Scientist: A glutamate sits between two leucines on a strand of our target, an autotransporter-associated beta strand repeat-containing protein from Salmonella enterica.

The target sequence is: STLELNTGGDFDNAISGSGQVVKSGDKTLTLSGSNTYTGGTTISGGTLVASNVEALGTGDVTDDAVLELNTGG

The starting antibody Fv is: VH: EVQLLESGGGLVQPGGSLRLSCAASGFTFSDDAMNWVRQAPGKGLEWVSSIYTYRGSTYYADSLKGRFTISRDNSKNTLYLQMNSLRAEDTAVYYCARQLSPSRLIWGQGTLVTVSS VL: QSVLTQPPSASGTPGQRVTISCTGTSSDIDLRLGVSWYQQLPGTAPKLLIYGNNKRASGVPNRFSGSKSGTSASLAISGLRSEDFADYYCGTLGLYSSAIVFGGGTRLEIK

Here is the predicted structure of the unmutated complex.
């Protein structure tokens, strides 16, 4: 299963399960939830901001666009 | 064709300041994160600083101790590095780099900064 | 301080295949964000060869290839040519530090 996020803005709901997250579109999306999904993250456009280290779940990141790690350092 | 052209390097005494510029063309400058990376003579690559697009967030290598400031002017397609309180160990070629994705950098030609009495 | 470890040197003869390793040594650089490889010919700026572990940059010959297994990545160069004499660097993004981290570089000699 795939959760596609293309509207931008802040997404703070928890994302879990075995599926993947796809960031698409040209807008900036901030993921701020503590996420446990295992299917990985694909960034196909715009910018994804991860506001903590758990925002990208546990899988590998496949990235054709900008990723910003604003995880507190 | 993507082009990044650094300028502003030169000879400066310890304690002095320089401002480096990087003129960008061939891509939508405002869409990409930008970086400075330096290389001391005979040494490896050392990341200096990044500036991102959303809210203009900036990140710096710990070793700089707040002496350098990265900035960008999207209306001029130009990236800057303000370097203050320069030390001999800051002697290096400074590269401007476009960041297309986390580990994917496209490099400029570099500009030499020499800090020497 | 996050470290990517590369051998300081490698060598081969024309036509041979060599590999250059790059190993992450901390949780900050577990390589899940992808590894890139750069070629730096003498006196020149670094040039992107490989990104996303195994994707070749535009214009890079297919005799350059990359791979990743766990926290270790490899650049393979087949059909070595005298023009491959260069320093090779791996790079990645530190997950906790938000820093771009490079390996120490590998000087490739062609005998």
């Amino acid at each position: 299963s795939t959760l596609e996020l293309n509207t931008g803005g802040d997404f703070d709901n928890a994302i879990s399960g075995s599926g993947q997250v796809v960031k698409s579109g040209d807008k900036t999306l901030t993921l701020s939830g503590s996420n446990t999904y295992t299917g990985g993250t694909t960034i196909s456009g715009g910018t994804l901001v991860a506001s903590n280290v758990e925002a990208l779940g546990t899988g590998d990141v496949t990235d054709d666009a900008v990723l910003e790690l604003n995880t507190g350092g | 064709e993507v082009q990044l052209l650094e300028s502003g390097g030169g000879l400066v005494q310890p304690g002095g300041s320089l401002r480096l510029s990087c003129a960008a063309s061939g891509f939508t400058f405002s869409d990409d994160a930008m970086n400075w990376v330096r290389q001391a003579p005979g040494k490896g690559l050392e990341w200096v600083s990044s500036i991102y697009t959303y809210r203009g967030s900036t990140y710096y290598a710990d070793s700089l101790k707040g002496r350098f400031t990265i900035s960008r002017d999207n209306s001029k397609n130009t990236l800057y590095l303000q370097m203050n309180s320069l030390r001999a160990e800051d002697t290096a070629v400074y590269y401007c780099a476009r960041q297309l994705s986390p580990s994917r950098l496209i490099w400029g030609q570099g500009t030499l900064v020499t800090v020497s009495s | 301080q996050s470290v990517l470890t590369q051998p300081p040197s490698a060598s081969g003869t024309p036509g041979q295949r060599v590999t250059i390793s790059c190993t992450g040594t901390s949780s900050d650089i577990d390589l899940r964000l992808g590894v890139s490889w750069y070629q730096q010919l003498p006196g020149t700026a670094p040039k992107l060869l490989i990104y996303g572990n195994n994707k070749r940059a535009s214009g890079v010959p297919n005799r350059f290839s990359g791979s990743k297994s766990g926290t270790s990545a490899s650049l393979a160069i087949s059909g070595l040519r005298s023009e491959d004499f260069a320093d090779y660097y791996c790079g990645t993004l530190g997950l906790y530090s938000s820093a771009i981290v490079f390996g120490g570089g590998t000087r490739l000699e062609i005998k």

Colleague: That is Glu68. Antibody residues carry HC or LC for heavy or light chain, unlabelled residues are the target's, and numbering is sequential along each chain. All structures and binding effects here are computed, not measured.

Scientist: What do LC R32H and LC S97L do together?

Colleague: LC Arg32 hydrogen-bonds to the backbones of Leu56, Gly57, Gly59 and Val61 and rests against Thr58 and Asp60; LC Ser97 has no steady partner. The mutant is predicted to bind more weakly, so the starting design remains the current lead. No reliable pose emerges. Histidine may be too short to replace arginine, though either mutation could be responsible.

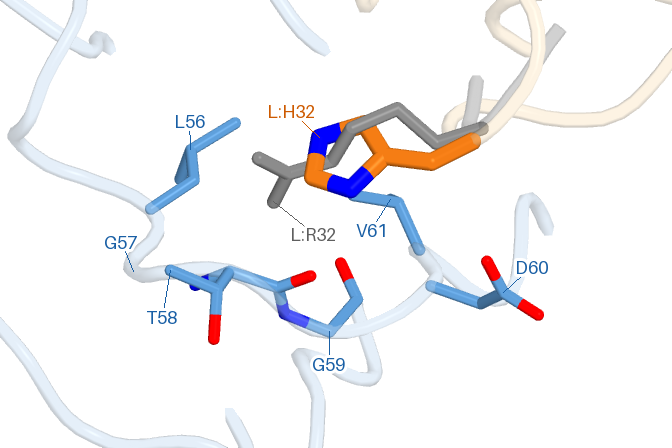
LC R32H beside target Leu56 to Val61, with the old side chain gray, the new one orange and target residues blue. Throughout, dashed lines are the polar contacts of just the one model drawn; the text follows the consensus of the predictions, so the two can differ.

Scientist: And LC Y96N?

Colleague: LC Tyr96 lies against Val53. Predicted binding is about the same, and the tyrosine stays. Asparagine also reaches Val53, while LC Leu95 and LC Ser98 gain hydrogen bonds to Thr71, so the ring seems dispensable.

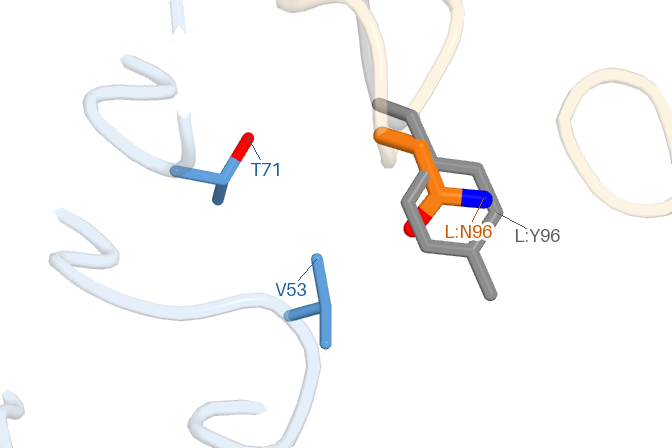
LC Y96N with target Val53 and Thr71.

Scientist: How about HC A33R with LC R32V?

Colleague: HC Ala33 grazes Val66, and LC Arg32 holds the loop around Gly57. This pair is predicted to bind more weakly and is dropped. Its placement is uncertain. Valine cannot supply arginine's side-chain hydrogen bonds, but added bulk at HC 33 might also hurt.

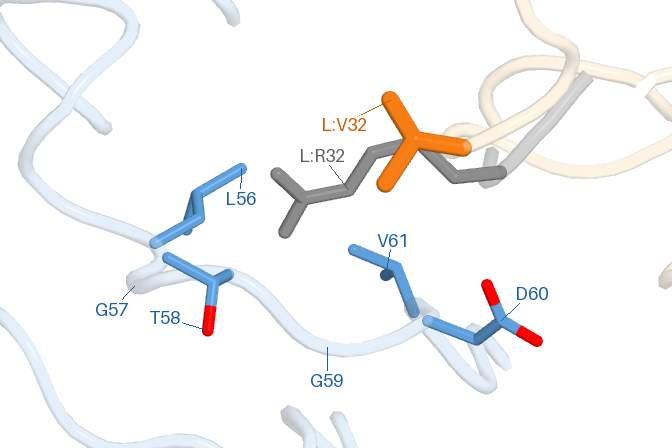
LC R32V with target Leu56 to Val61.

Scientist: What about HC Q99Y?

Colleague: HC Gln99 only brushes Val66. The mutant is predicted to bind more tightly and becomes the current lead. Tyrosine presses against Val66 and hydrogen-bonds to the Leu67 backbone. A ring tipped with a hydroxyl probably suits a strand offering both nonpolar surface and a free backbone group.

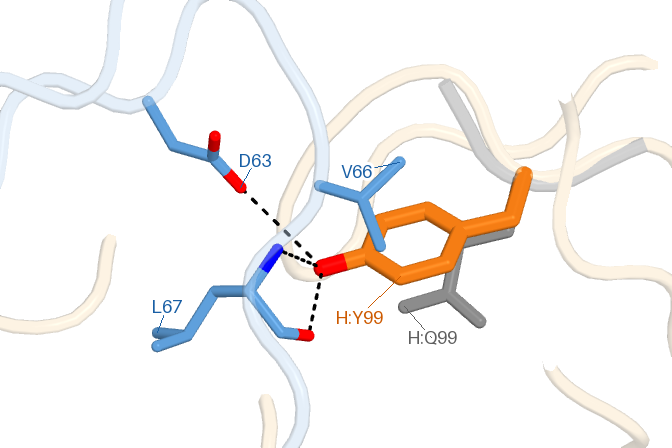
HC Q99Y with target Asp63, Val66 and Leu67.

Scientist: And LC L95F?

Colleague: LC Leu95 touches Val53, and its backbone hydrogen-bonds to Thr71. With phenylalanine, the antibody is predicted to bind more weakly, so leucine stays. Both contacts survive, but LC Ser98 loses a bond to Thr71 and HC Tyr59 leaves Asn70. The larger ring may unsettle its surroundings.

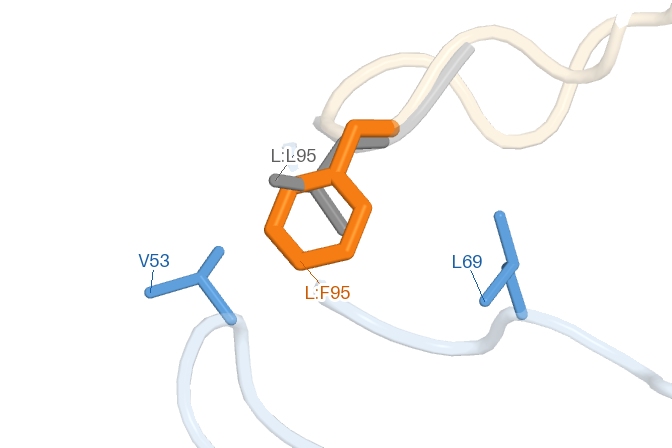
LC L95F with target Val53 and Leu69.

Scientist: What happens with HC Y52W and HC Y99L?

Colleague: HC Tyr52 covers Val66 and Glu68; HC Tyr99 meets Val66 and the Leu67 backbone. The combination is predicted to bind more weakly and is set aside. Tryptophan lies against Glu68 and Leu69, while leucine finds no lasting contact. Losing HC Tyr99 is a plausible cause, though it is not isolated.

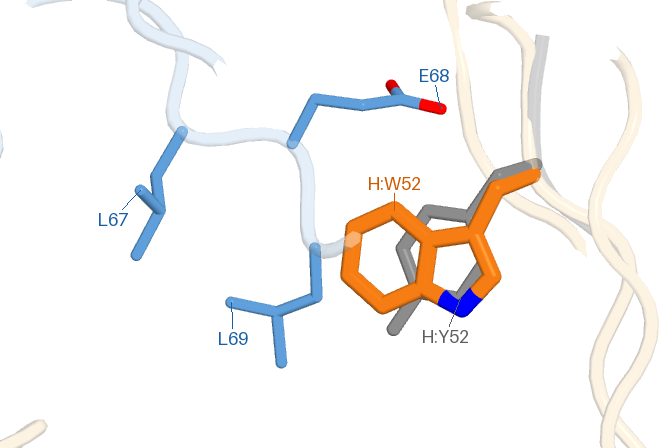
HC Y52W with target Leu67 to Leu69, the old binder overlaid on the new pose.

Scientist: And HC S101Y?

Colleague: HC Ser101 sits against Asp63. This mutant is predicted to bind far more weakly, and serine stays. There is no dependable pose to explain why; perhaps a large ring does not fit.

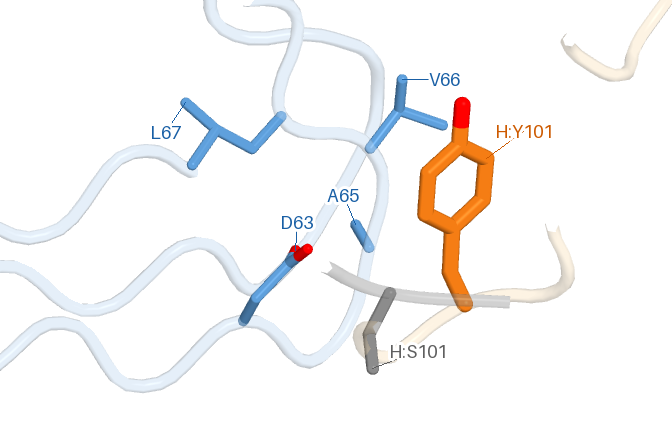
HC S101Y with target Asp63 and Ala65 to Leu67.

Scientist: How do HC Y52E and HC Y54W fare?

Colleague: HC Tyr52 contacts Val66 and Glu68, and HC Tyr54 contacts Thr28. The mutant is predicted to bind more weakly, so neither mutation is kept. Tryptophan reaches Val49 and Asn70, but the new glutamate lies close to Glu68, which loses its bonds to HC Ser57 and HC Tyr59. Charge repulsion likely contributes.

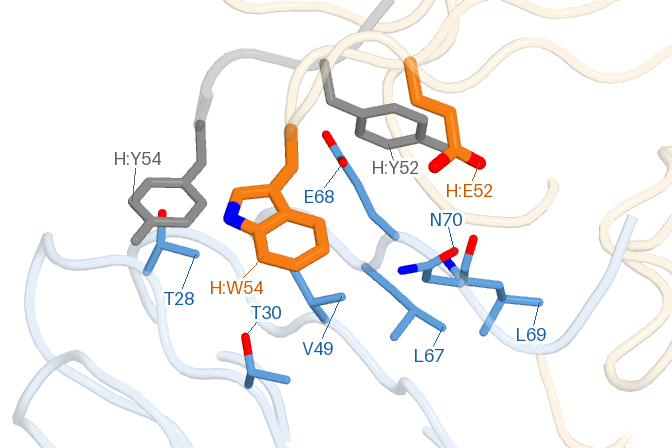
HC Y54W and HC Y52E with target residues including Thr28, Val49, Glu68 and Asn70.

Scientist: What about HC Y99R?

Colleague: It replaces the tyrosine that engages Val66 and the Leu67 backbone. The arginine version is predicted to bind more weakly, leaving the current lead in place. Arginine merely skims Leu67, suggesting that length and hydrogen-bond donors cannot substitute for the ring's fit.

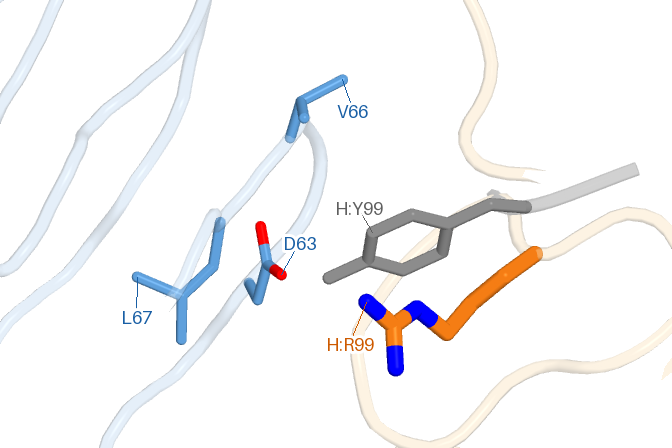
HC Y99R with target Asp63, Val66 and Leu67.

Scientist: And HC Y52W with LC G94V?

Colleague: HC Tyr52 rests on Val66 and Glu68, while LC Gly94 hardly reaches Leu69. Predicted to bind more tightly, this mutant becomes the current lead. The pose shifts: tryptophan spans Glu68 and Leu69, and HC Thr53 takes over hydrogen bonding to Glu68 from HC Ser57 and HC Tyr59. Valine still only grazes Leu69. The broader ring may help when HC Tyr99 is present, but neither mutation can take sole credit.

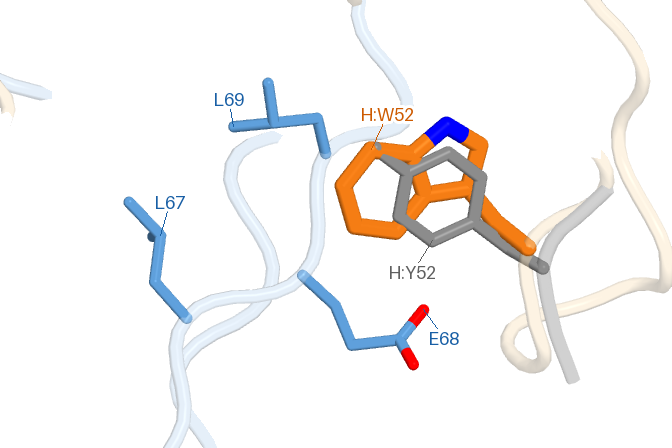
HC Y52W with target Leu67 to Leu69, the old binder overlaid on the new pose.

Scientist: What do HC D31Y and HC P102A do?

Colleague: HC Asp31 brushes Glu68, and HC Pro102 leans on Asp63. The mutant is predicted to bind far more tightly and is now the current lead. HC Ala102 forms a backbone-to-backbone hydrogen bond with Ala65, and HC Ser103 gains a bond to Asp63. Alanine has the backbone NH that proline lacks, which may permit this pairing. HC Tyr31 has no steady partner, but removing a negative charge near Glu68 could also help.

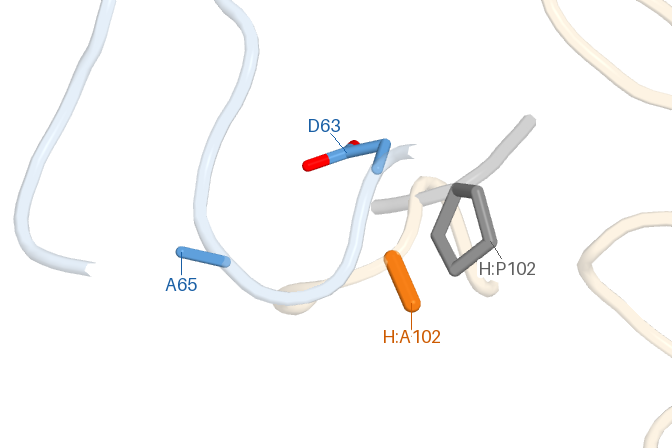
HC P102A with target Asp63 and Ala65.

Scientist: And LC L33R?

Colleague: LC Leu33 nestles against Leu67. With arginine, the antibody is predicted to bind far more weakly, so leucine stays. Arginine touches Val61 and Leu67 and forms a salt bridge with Asp63, but the pose shifts, and HC Ser57 and HC Tyr59 lose their bonds to Asn70. The rearrangement apparently costs more than the bridge repays.

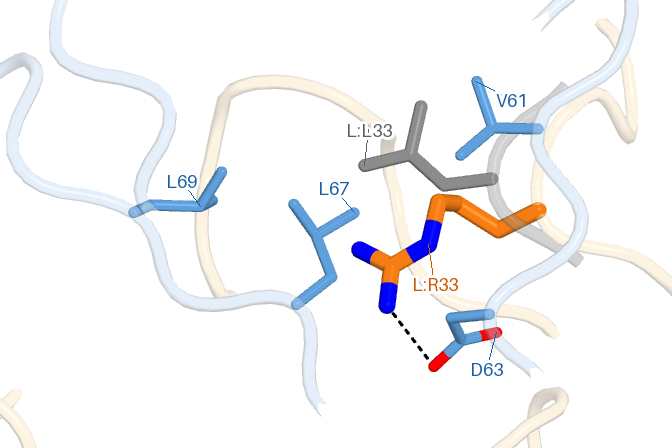
LC L33R with target Val61, Asp63, Leu67 and Leu69.

Scientist: How about HC S57G with LC S98G?

Colleague: HC Ser57 hydrogen-bonds to Asn70; LC Ser98 touches Leu69 and bonds to Thr71. The pair is predicted to bind more weakly and is dropped. HC Gly57 loses steady contact, and LC Gly98 just skims Leu69. Missing hydroxyls and greater flexibility are likely reasons.

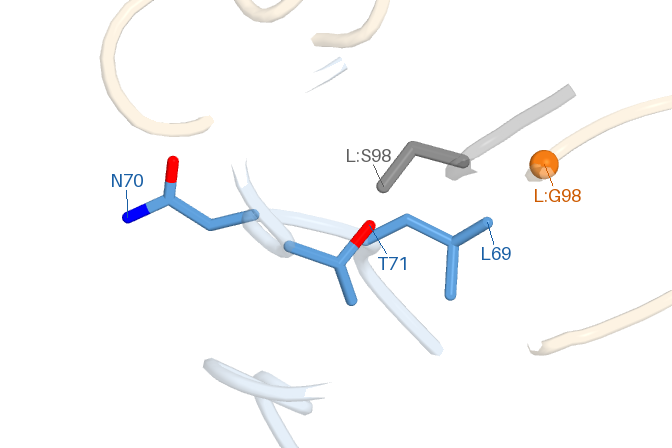
LC S98G with target Leu69 to Thr71.

Scientist: And HC A102P with HC S103N?

Colleague: HC Ala102 pairs with the Ala65 backbone, and HC Ser103 bonds to Asp63. This mutant is predicted to bind more weakly, so the current lead stands. Proline returns to Asp63, asparagine finds no stable partner, and both bonds disappear. That supports a role for backbone pairing without isolating it.

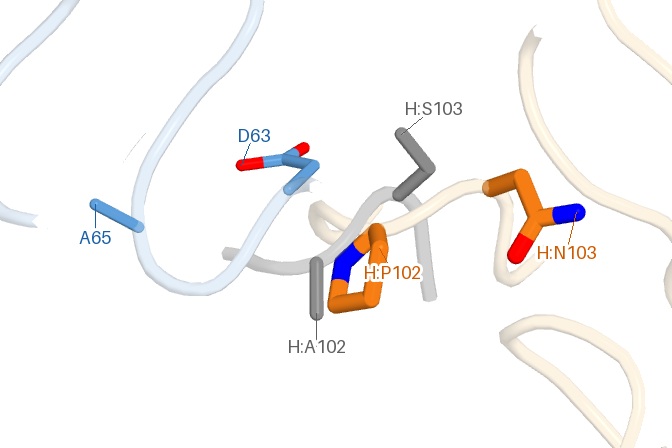
HC A102P and HC S103N with target Asp63 and Ala65.

Scientist: What about HC W52H and HC Y99D?

Colleague: HC Trp52 covers Glu68 and Leu69, while HC Tyr99 lies against Leu67 and bonds to its backbone. Predicted to bind more weakly, the mutant is not kept. Histidine touches Glu68 and bonds to the Leu69 backbone, but aspartate makes no lasting contact. Reduced aromatic surface and another negative charge near an acidic site may both matter.

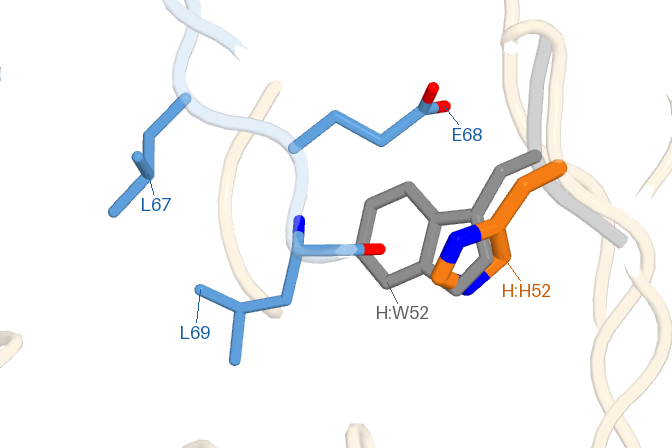
HC W52H with target Leu67 to Leu69.

Scientist: And HC Y54R with HC S103K?

Colleague: HC Tyr54 touches Val49 and Asn70, and its backbone bonds to Glu68; HC Ser103 bonds to Asp63. The combination is predicted to bind more weakly and is set aside. Arginine forms a salt bridge with Glu68 and lysine with Asp63, yet HC Thr53 loses its bonds to Glu68. Charge pairs must shed water to form, and these probably do not repay the lost contacts.

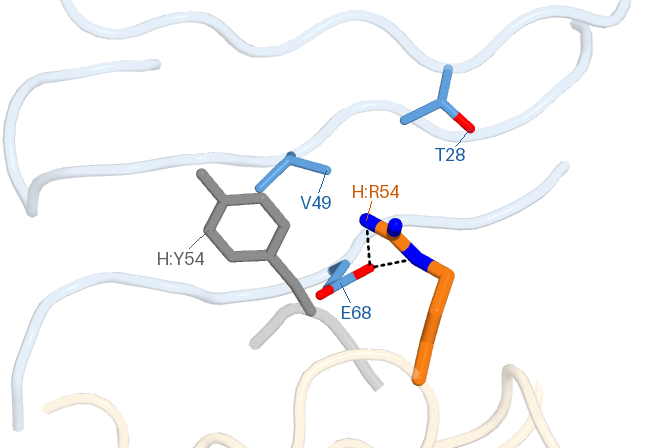
HC Y54R with target Thr28, Val49 and Glu68, the old binder overlaid on the new pose.

Scientist: Which design is best overall?

Colleague: The one carrying HC D31Y, HC Y52W, HC Q99Y, HC P102A and LC G94V. It is predicted to bind far more tightly than the start, with a confidently modelled interface.

Its sequence is: VH: EVQLLESGGGLVQPGGSLRLSCAASGFTFSYDAMNWVRQAPGKGLEWVSSIWTYRGSTYYADSLKGRFTISRDNSKNTLYLQMNSLRAEDTAVYYCARYLSASRLIWGQGTLVTVSS VL: QSVLTQPPSASGTPGQRVTISCTGTSSDIDLRLGVSWYQQLPGTAPKLLIYGNNKRASGVPNRFSGSKSGTSASLAISGLRSEDFADYYCGTLVLYSSAIVFGGGTRLEIK

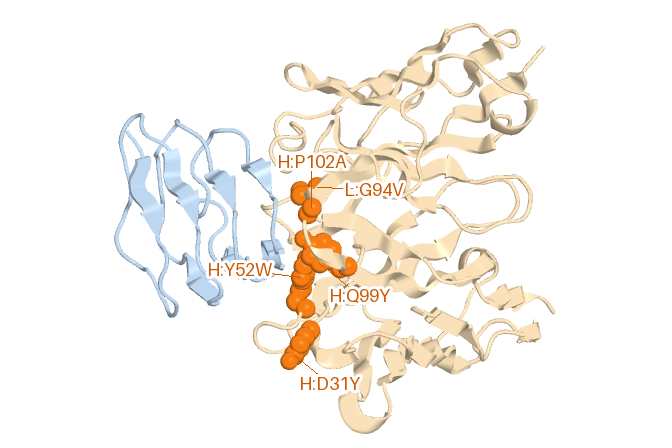
The whole final complex, target pale blue and binder pale orange, with side chains that differ from the start as orange spheres.

Scientist: So what does this target want from a binder?

Colleague: The predictions favor close packing and hydrogen bonds, often to the target's backbone. Along Ala65 to Leu69, they favor a large aromatic at HC 52, tyrosine at HC 99, a small residue at HC 101 and a backbone free to pair at HC 102. Leucine suits LC 33 and LC 95, and tyrosine suits HC 54. Small hydroxyl side chains at HC 53, HC 57, HC 103 and LC 98 serve Glu68, Asn70, Asp63 and Thr71 respectively, while LC Arg32 holds the backbone around Gly57. Several of these preferences rest on paired mutations or modelled contacts alone.

The predictions disfavor bulky rings at HC 101 and LC 95, acidic residues at HC 52 and HC 99, and glycines in place of bonding serines. Although the site is acidic, they also disfavor trading well-fitted neutral side chains for positive ones, even when a salt bridge forms.